# Side-chain changes in a minibinder against a bS18 acetyltransferase

The starting design is a helical minibinder of 64 residues, modelled against the [ribosomal protein bS18]-alanine N-acetyltransferase of Gemmatimonadota.

Target sequence: MRLAKPSDISAVHAIEQEVFADPWSTQDFRDCLASDAIFLVVESVEQVAGYVVAIDAADEGEILNLAVAPQSRRHGLGHTLVRRVLEALTGRGARAIYLEVRESNAPARRLYATHGFREVGRRQQYYRRPVEDAIVLRLDA

Starting binder: MTGLEEFAERLRKHFSEEVVEKFKKIVEKKGMENFSLKILDRAFRRFIEKYYPDLADLLPDLYQ

Structure prediction before any mutation:
């Protein structure tokens, strides 16, 4: 696990495009590197295998994006990404950490539940391509 | 024009200048002014829930 660097963007974006129907752009990832956002990567066999992006404000944190390359799944990398981003957010003073996830994304919901996230709300028709509700999850750190 | 300025113009259709300017200052302090509308919308929803919870029911789809 390490901080992302500019040379990671191509690999990160390739994973993003494989995993999400409405992927972030390369420019979105570059903007994260230029900001105060947390942007961490995990490597497997000397290749970027997953990433997480998070922000904090005051005593709250938000996980904005998290993905593991499909070919690198079943190695606990999702759990590693969650554990490390929570350490980074709490180290910056976050007491409550939020995220949104598609209602249909059962694997992600199970991953976050394992780490103590619980449902605190829903945002009807929040996602647009395709239209779907978001589940709002919160962890009290 | 930054992503934040584009997003702020959309916000002004629904929220007071006080609310919009407070959000802009937070975003600028974090270096997030060039984030996409998608990301800024998520940040704004958290901001409203924290500082202006009575306005949370007014959160429209600001980028559709």

The binder's third helix faces a largely acidic surface, with K38 near target D22, R42 and R46 pairing with target E62 and E100, and K50 with target D59. In the preceding loop, binder M32 and F35 pack against the target, while K30 ends the second helix beside target D36 and D56.

All structures and binding effects described here are computed, and however reasonable they look, none has been measured. Each variant is compared with the template, the best design up to that point.

## 1. S36T

S36T leaves the ranking essentially unchanged. The binder's loop serine donates a hydrogen bond to target D28, which threonine only grazes, so that bond appears dispensable. The starting design remains the template.

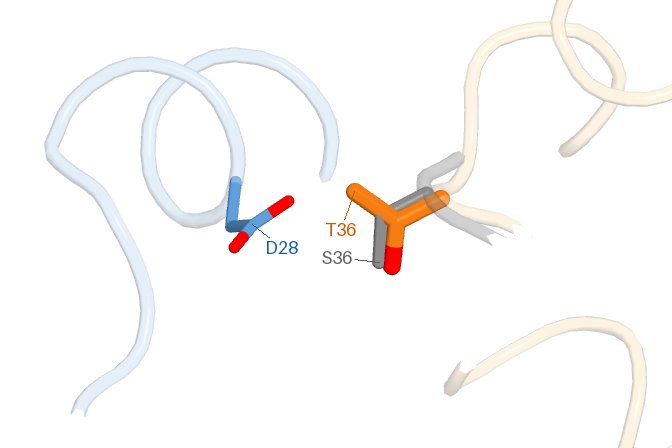
S36T beside target D28, with the old side chain gray, the new one orange and target residues blue, as in all close-ups. Only one of the repeated predictions is pictured each time, with dashes for its possible hydrogen bonds; the discussion ignores those that don't recur across predictions.

## 2. K30R + N34D + S36L

This variant ranks lower and yields no reliable binding arrangement. Leucine cannot reproduce the serine's hydrogen bond to target D28, and the new aspartate could be repelled by nearby target D31. Neither explanation can be separated from the effect of K30R.

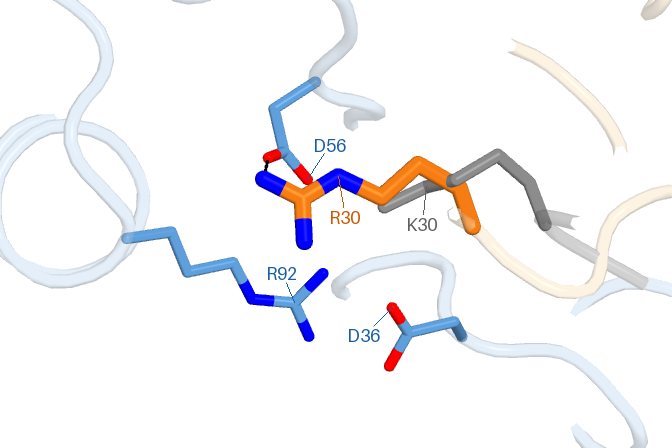
K30R with target D36, D56 and R92.

## 3. K38I + R46V + K50M

The calculation disfavors these changes and cannot place the binder with confidence. All three remove positive charge from the third helix, where the original residues pair with target D22, E62, E100 and D59. Together they probably leave the helix poorly matched to an acidic surface.

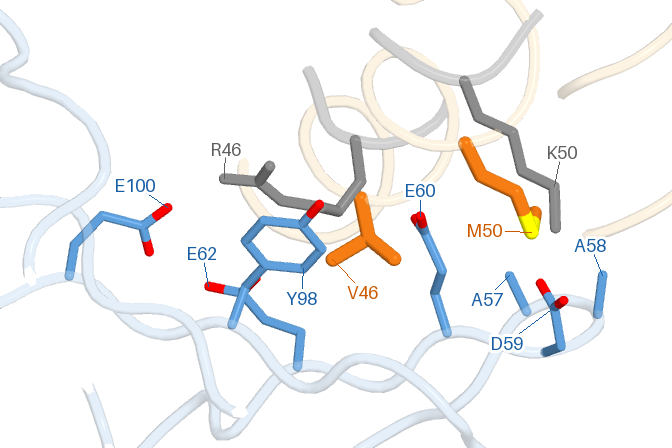
R46V and K50M with target E60, E62, Y98, D59 and their neighbors.

## 4. G31P + I39M + D61V

A predicted loss follows, with the binder's placement uncertain. Proline may restrict the loop, methionine replaces an isoleucine resting on target W24 and D28, and valine cannot keep the salt bridge to target R128. Any of these could be responsible.

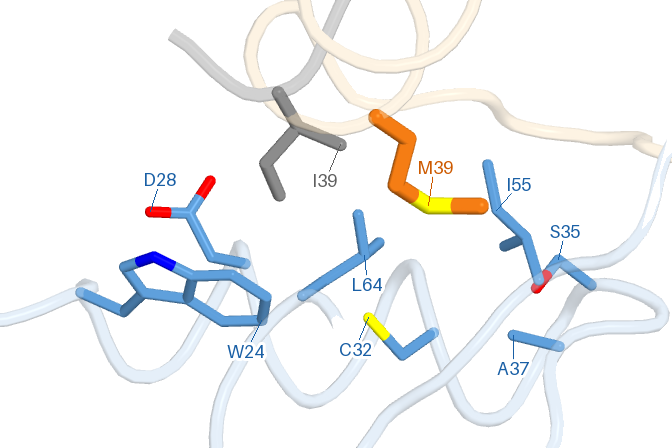
I39M among target residues including W24, D28, I55 and L64.

## 5. N34V + D41F + R42A

This combination ranks lower and produces no dependable model of the complex. Binder N34 and D41 hardly reach the target, whereas R42 pairs with target E62 and E100 and hydrogen-bonds to the backbone of target I63 and L64. Its truncation is the likeliest cause, though not an isolated one.

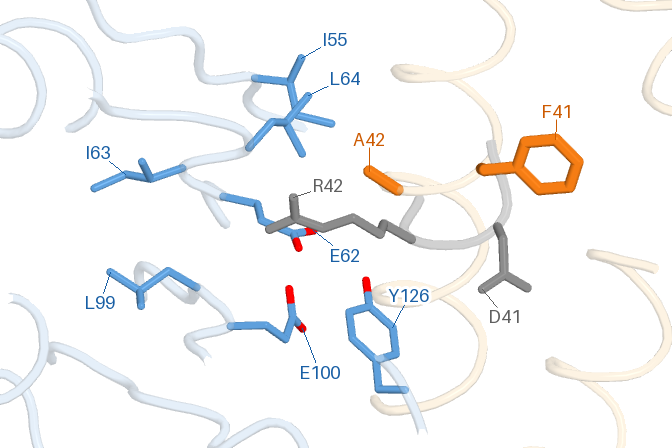
R42A and D41F near target E62, I63, L64, E100 and Y126.

## 6. K30Y + A43I + R45Y

These changes bring a large predicted gain and become the template. In the third helix, isoleucine 43 reaches target I55, where alanine made no lasting contact. Tyrosine 45 lies against target R123 and Y126, replacing an arginine that sat close to the like charge of R123. Added nonpolar contact and relieved repulsion are both plausible benefits.

Binder Y30 gives up the lysine's salt bridges to target D36 and D56, instead resting on target A57 and bonding to the A58 backbone. Binder R46 also shifts its pairing from target E62 and E100 to E60. This variant alone cannot apportion the credit.

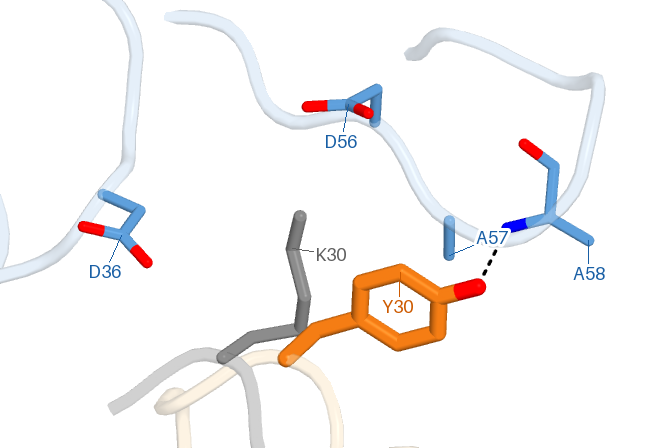
K30Y with target D36, D56, A57 and A58.

## 7. S36N

S36N is strongly disfavored by the calculation. Asparagine keeps the hydrogen bond to target D28 and packs against it, but binder I39 loses that same neighbor and binder R46 leaves target E60 for E62 and E100. Since threonine was tolerated, the longer amide may crowd the loop, although the contacts do not clearly explain so large an effect.

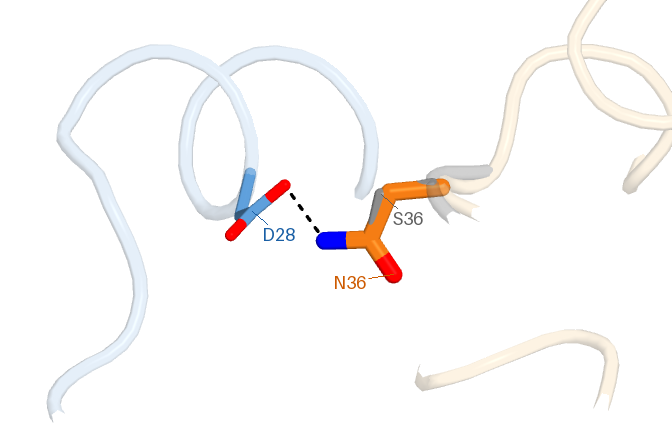
S36N beside target D28.

## 8. Y30W + K38N + Y63Q

The variant ranks far lower. Tryptophan spreads over target I55, D56 and A57, asparagine loses the lysine's bonds to target D22 and P23, and glutamine hydrogen-bonds to target R128 where tyrosine packed against it. The new contacts evidently do not compensate, but no single change can be blamed.

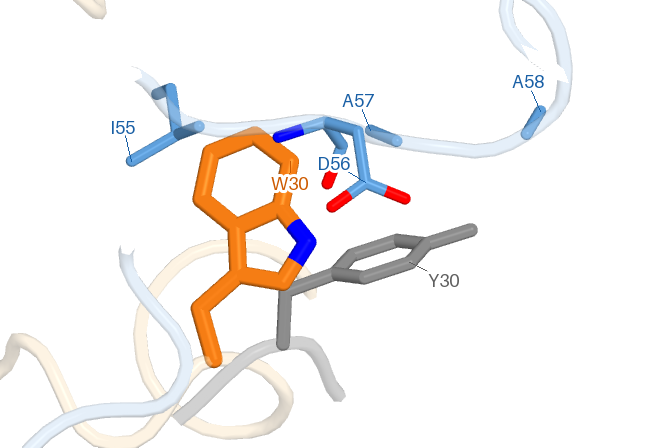
Y30W with target I55, D56, A57 and A58.

## 9. M32E + I43F + Y63L

A large predicted loss results, and no trustworthy arrangement emerges. Binder M32 and I43 both rest on target I55. Glutamate brings charge to this nonpolar spot and phenylalanine may overfill it, while Y63L removes the ring that lay against target R128.

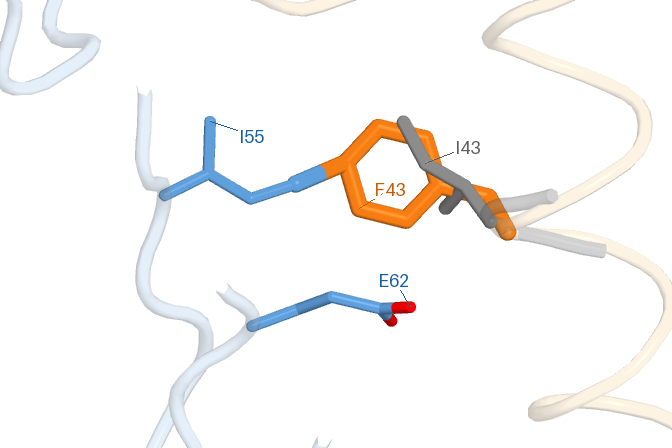
I43F with target I55 and E62.

## 10. Y30K

Restoring the lysine is favored by the calculation and gives the next template. It trades tyrosine's contacts with target A57 and A58 for a salt bridge to target D56 and hydrogen bonds to the backbone of D36 and D56. A flexible cation seems better suited to these aspartates. The reversal also indicates that the gain in variant 6 came from A43I, R45Y or both.

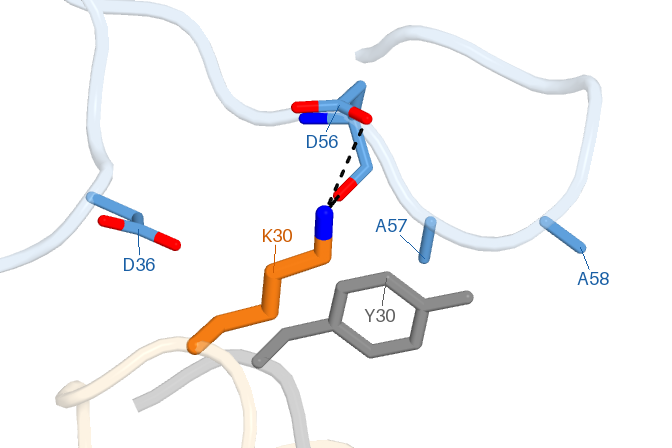
Y30K with target D36, D56, A57 and A58.

## 11. R46M

R46M ranks much lower. Methionine packs along target I55, E60, G61 and E62, but loses the arginine's salt bridge to E60 and its contact with target Y98. A neutral side chain among these carboxylates is probably a poor substitute, however well it fills the space.

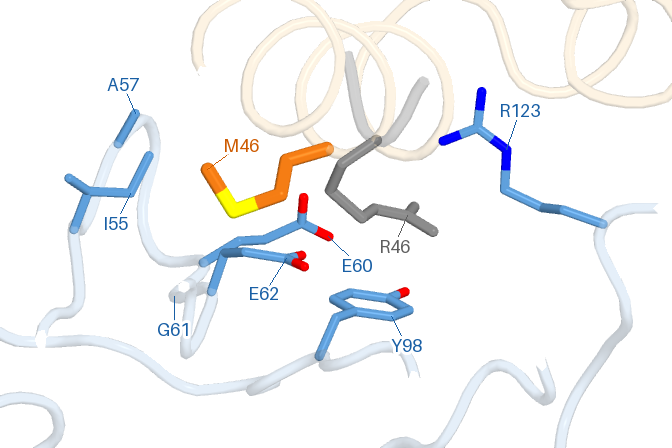
R46M with target I55, E60, G61, E62, Y98 and nearby residues.

## 12. E6I + G31N + E49M

This set yields a predicted gain and is carried forward as the template. In the loop, asparagine packs on target S35 and hydrogen-bonds to target D36, where glycine made only glancing contact. Position 6, in the first helix, has no steady target contact either way. Methionine 49 gives up a salt bridge to target R123, which binder D41 now takes over.

Binder R42 regains bonds to target E62 and the I63 backbone, while binder R46 loses its pairing with target E60. G31N offers the most direct explanation, but it is not tested alone.

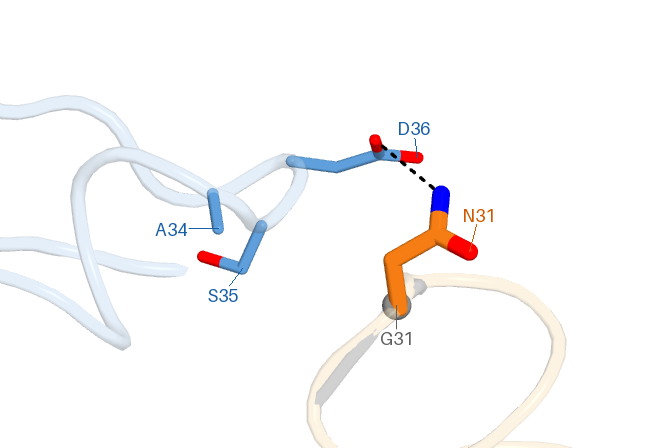
G31N with target A34, S35 and D36.

## 13. R42W

The calculation strongly disfavors R42W. Tryptophan packs against target W24, L64 and Y126 and hydrogen-bonds to the last, yet forfeits the salt bridges to target E62 and E100 and the backbone bonds to I63 and L64. This site appears to need arginine's charge and hydrogen-bond donors more than aromatic surface.

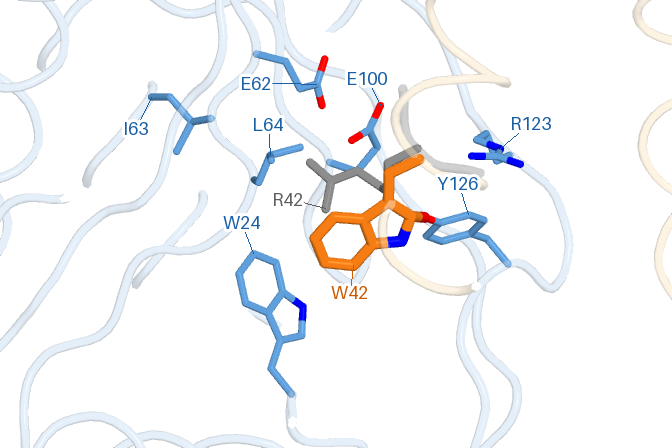
R42W among target W24, E62, I63, L64, E100, R123 and Y126.

## 14. N31D + R42H + R46I

Together these rank far below the template. Aspartate loses the hydrogen bond to target D36. Histidine bonds to target E100 and Y126 but, being shorter and mostly neutral, forms none of arginine's salt bridges. Isoleucine still packs on target E62 and Y98. Removing both cations from this acidic region probably contributes.

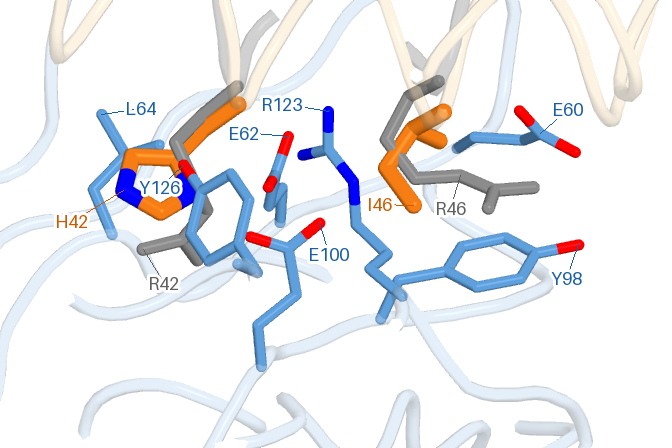
R42H and R46I near target E62, L64, Y98, E100 and Y126.

## 15. M32K + R46L + Y51Q

The outcome is a large predicted loss. Lysine 32 abandons target I55 to pair with target D36, and binder K30 loses its hold on D36, suggesting competition. Leucine 46 packs on target E60, G61 and Y98 without offering charge, and glutamine 51 loses a marginal contact with target A58. Their separate effects are unresolved.

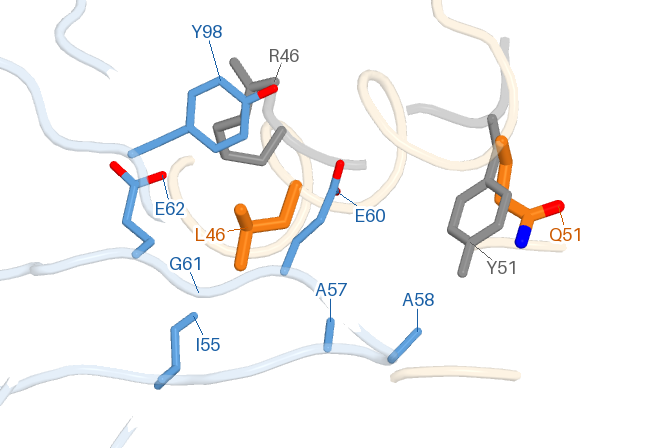
R46L and Y51Q near target A58, E60, G61, E62 and Y98.

## 16. K30R + N31D + R46H

This variant ranks lower. Arginine 30 keeps most of the lysine's contacts but approaches the positive target R92, while aspartate 31 exchanges a hydrogen bond to target D36 for like-charge proximity. Histidine 46 retains packing on target E62 and Y98 and bonds to E100. Repulsion and the lost charge at 46 are both possible causes.

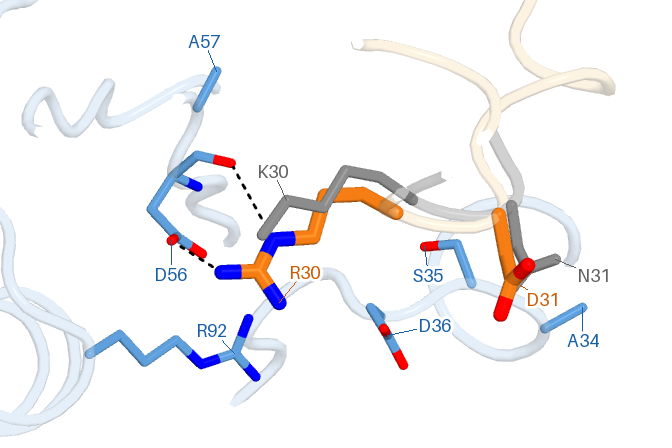
K30R and N31D with target S35, D36, D56, R92 and their neighbors.

## 17. K38Q

K38Q ranks level with the template, which is retained. Glutamine merely brushes target D22, W24 and Y126, losing the salt bridge to D22 and the backbone bonds to D22 and P23. These interactions seem to contribute little overall.

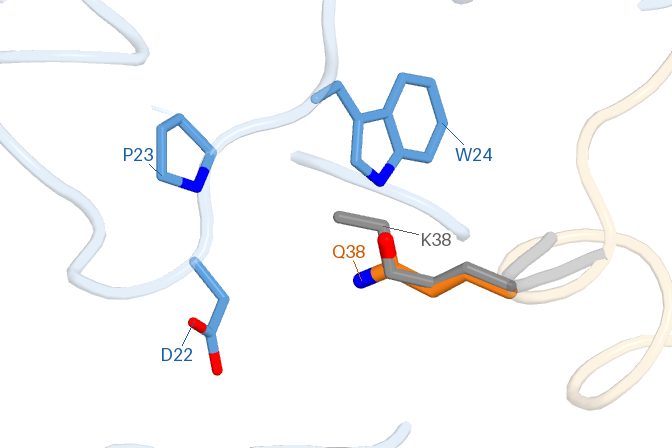
K38Q with target D22, P23 and W24.

## 18. K38H

The calculation is indifferent to K38H. Histidine gives up the same polar contacts and rests on target W24, further evidence that this position does not require a positive charge. The template keeps its lysine.

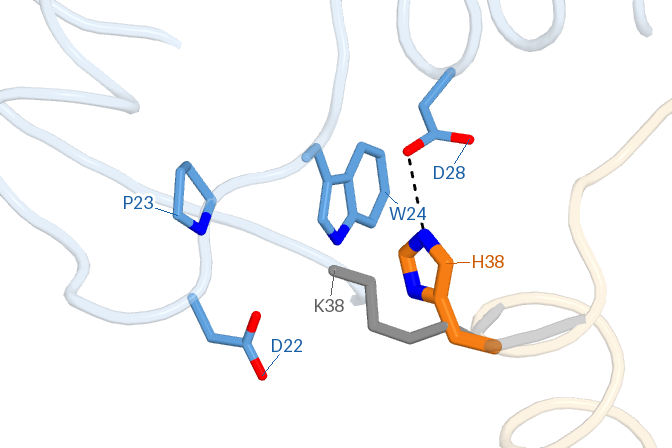
K38H with target D22, P23, W24 and D28.

## The resulting design and the target's preferences

Variant 12 is the best overall, ranking far above the start with a confidently predicted interface. It carries E6I + G31N + A43I + R45Y + E49M.

Final binder: MTGLEIFAERLRKHFSEEVVEKFKKIVEKKNMENFSLKILDRIFYRFIMKYYPDLADLLPDLYQ

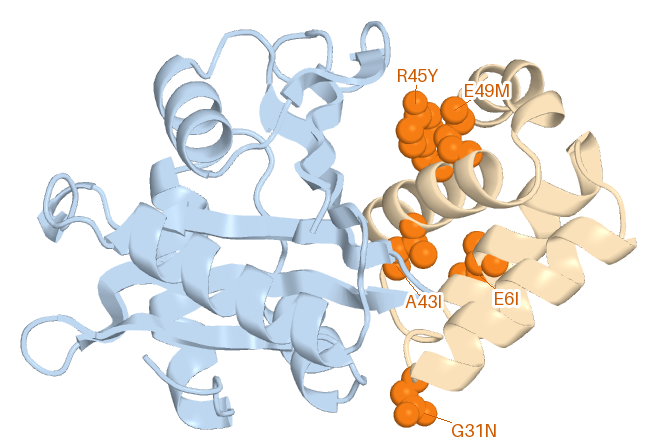
The final complex, with the target pale blue, the binder pale orange and side chains that differ from the start as orange spheres.

The predictions favor a binder whose third helix presents arginines to the target's glutamates. Binder R42 spans target E62, E100 and the neighboring backbone. Binder R46 finishes without a salt bridge, yet every variant replacing it ranks lower, perhaps because its charge complements the surrounding region. At binder position 30, lysine is preferred to tyrosine beside target D36 and D56.

Around these charges, the favored designs place binder M32 and I43 on target I55, F35 on the target helix around C32, and I39 on target W24. They also put the uncharged Y45 against target R123 and the neutral donor N31 beside target D36, though these choices are supported only in combination. Binder position 36 accepts serine or threonine, and position 38 tolerates glutamine or histidine.

The calculations argue against exchanging either central arginine for a hydrophobic residue and against asparagine at 36. More tentatively, they disfavor charge at 32 and an acid at 31. Extra packing does not make up for lost charge complementarity in these models, and a salt bridge in a structure is not necessarily one that predicted binding depends on.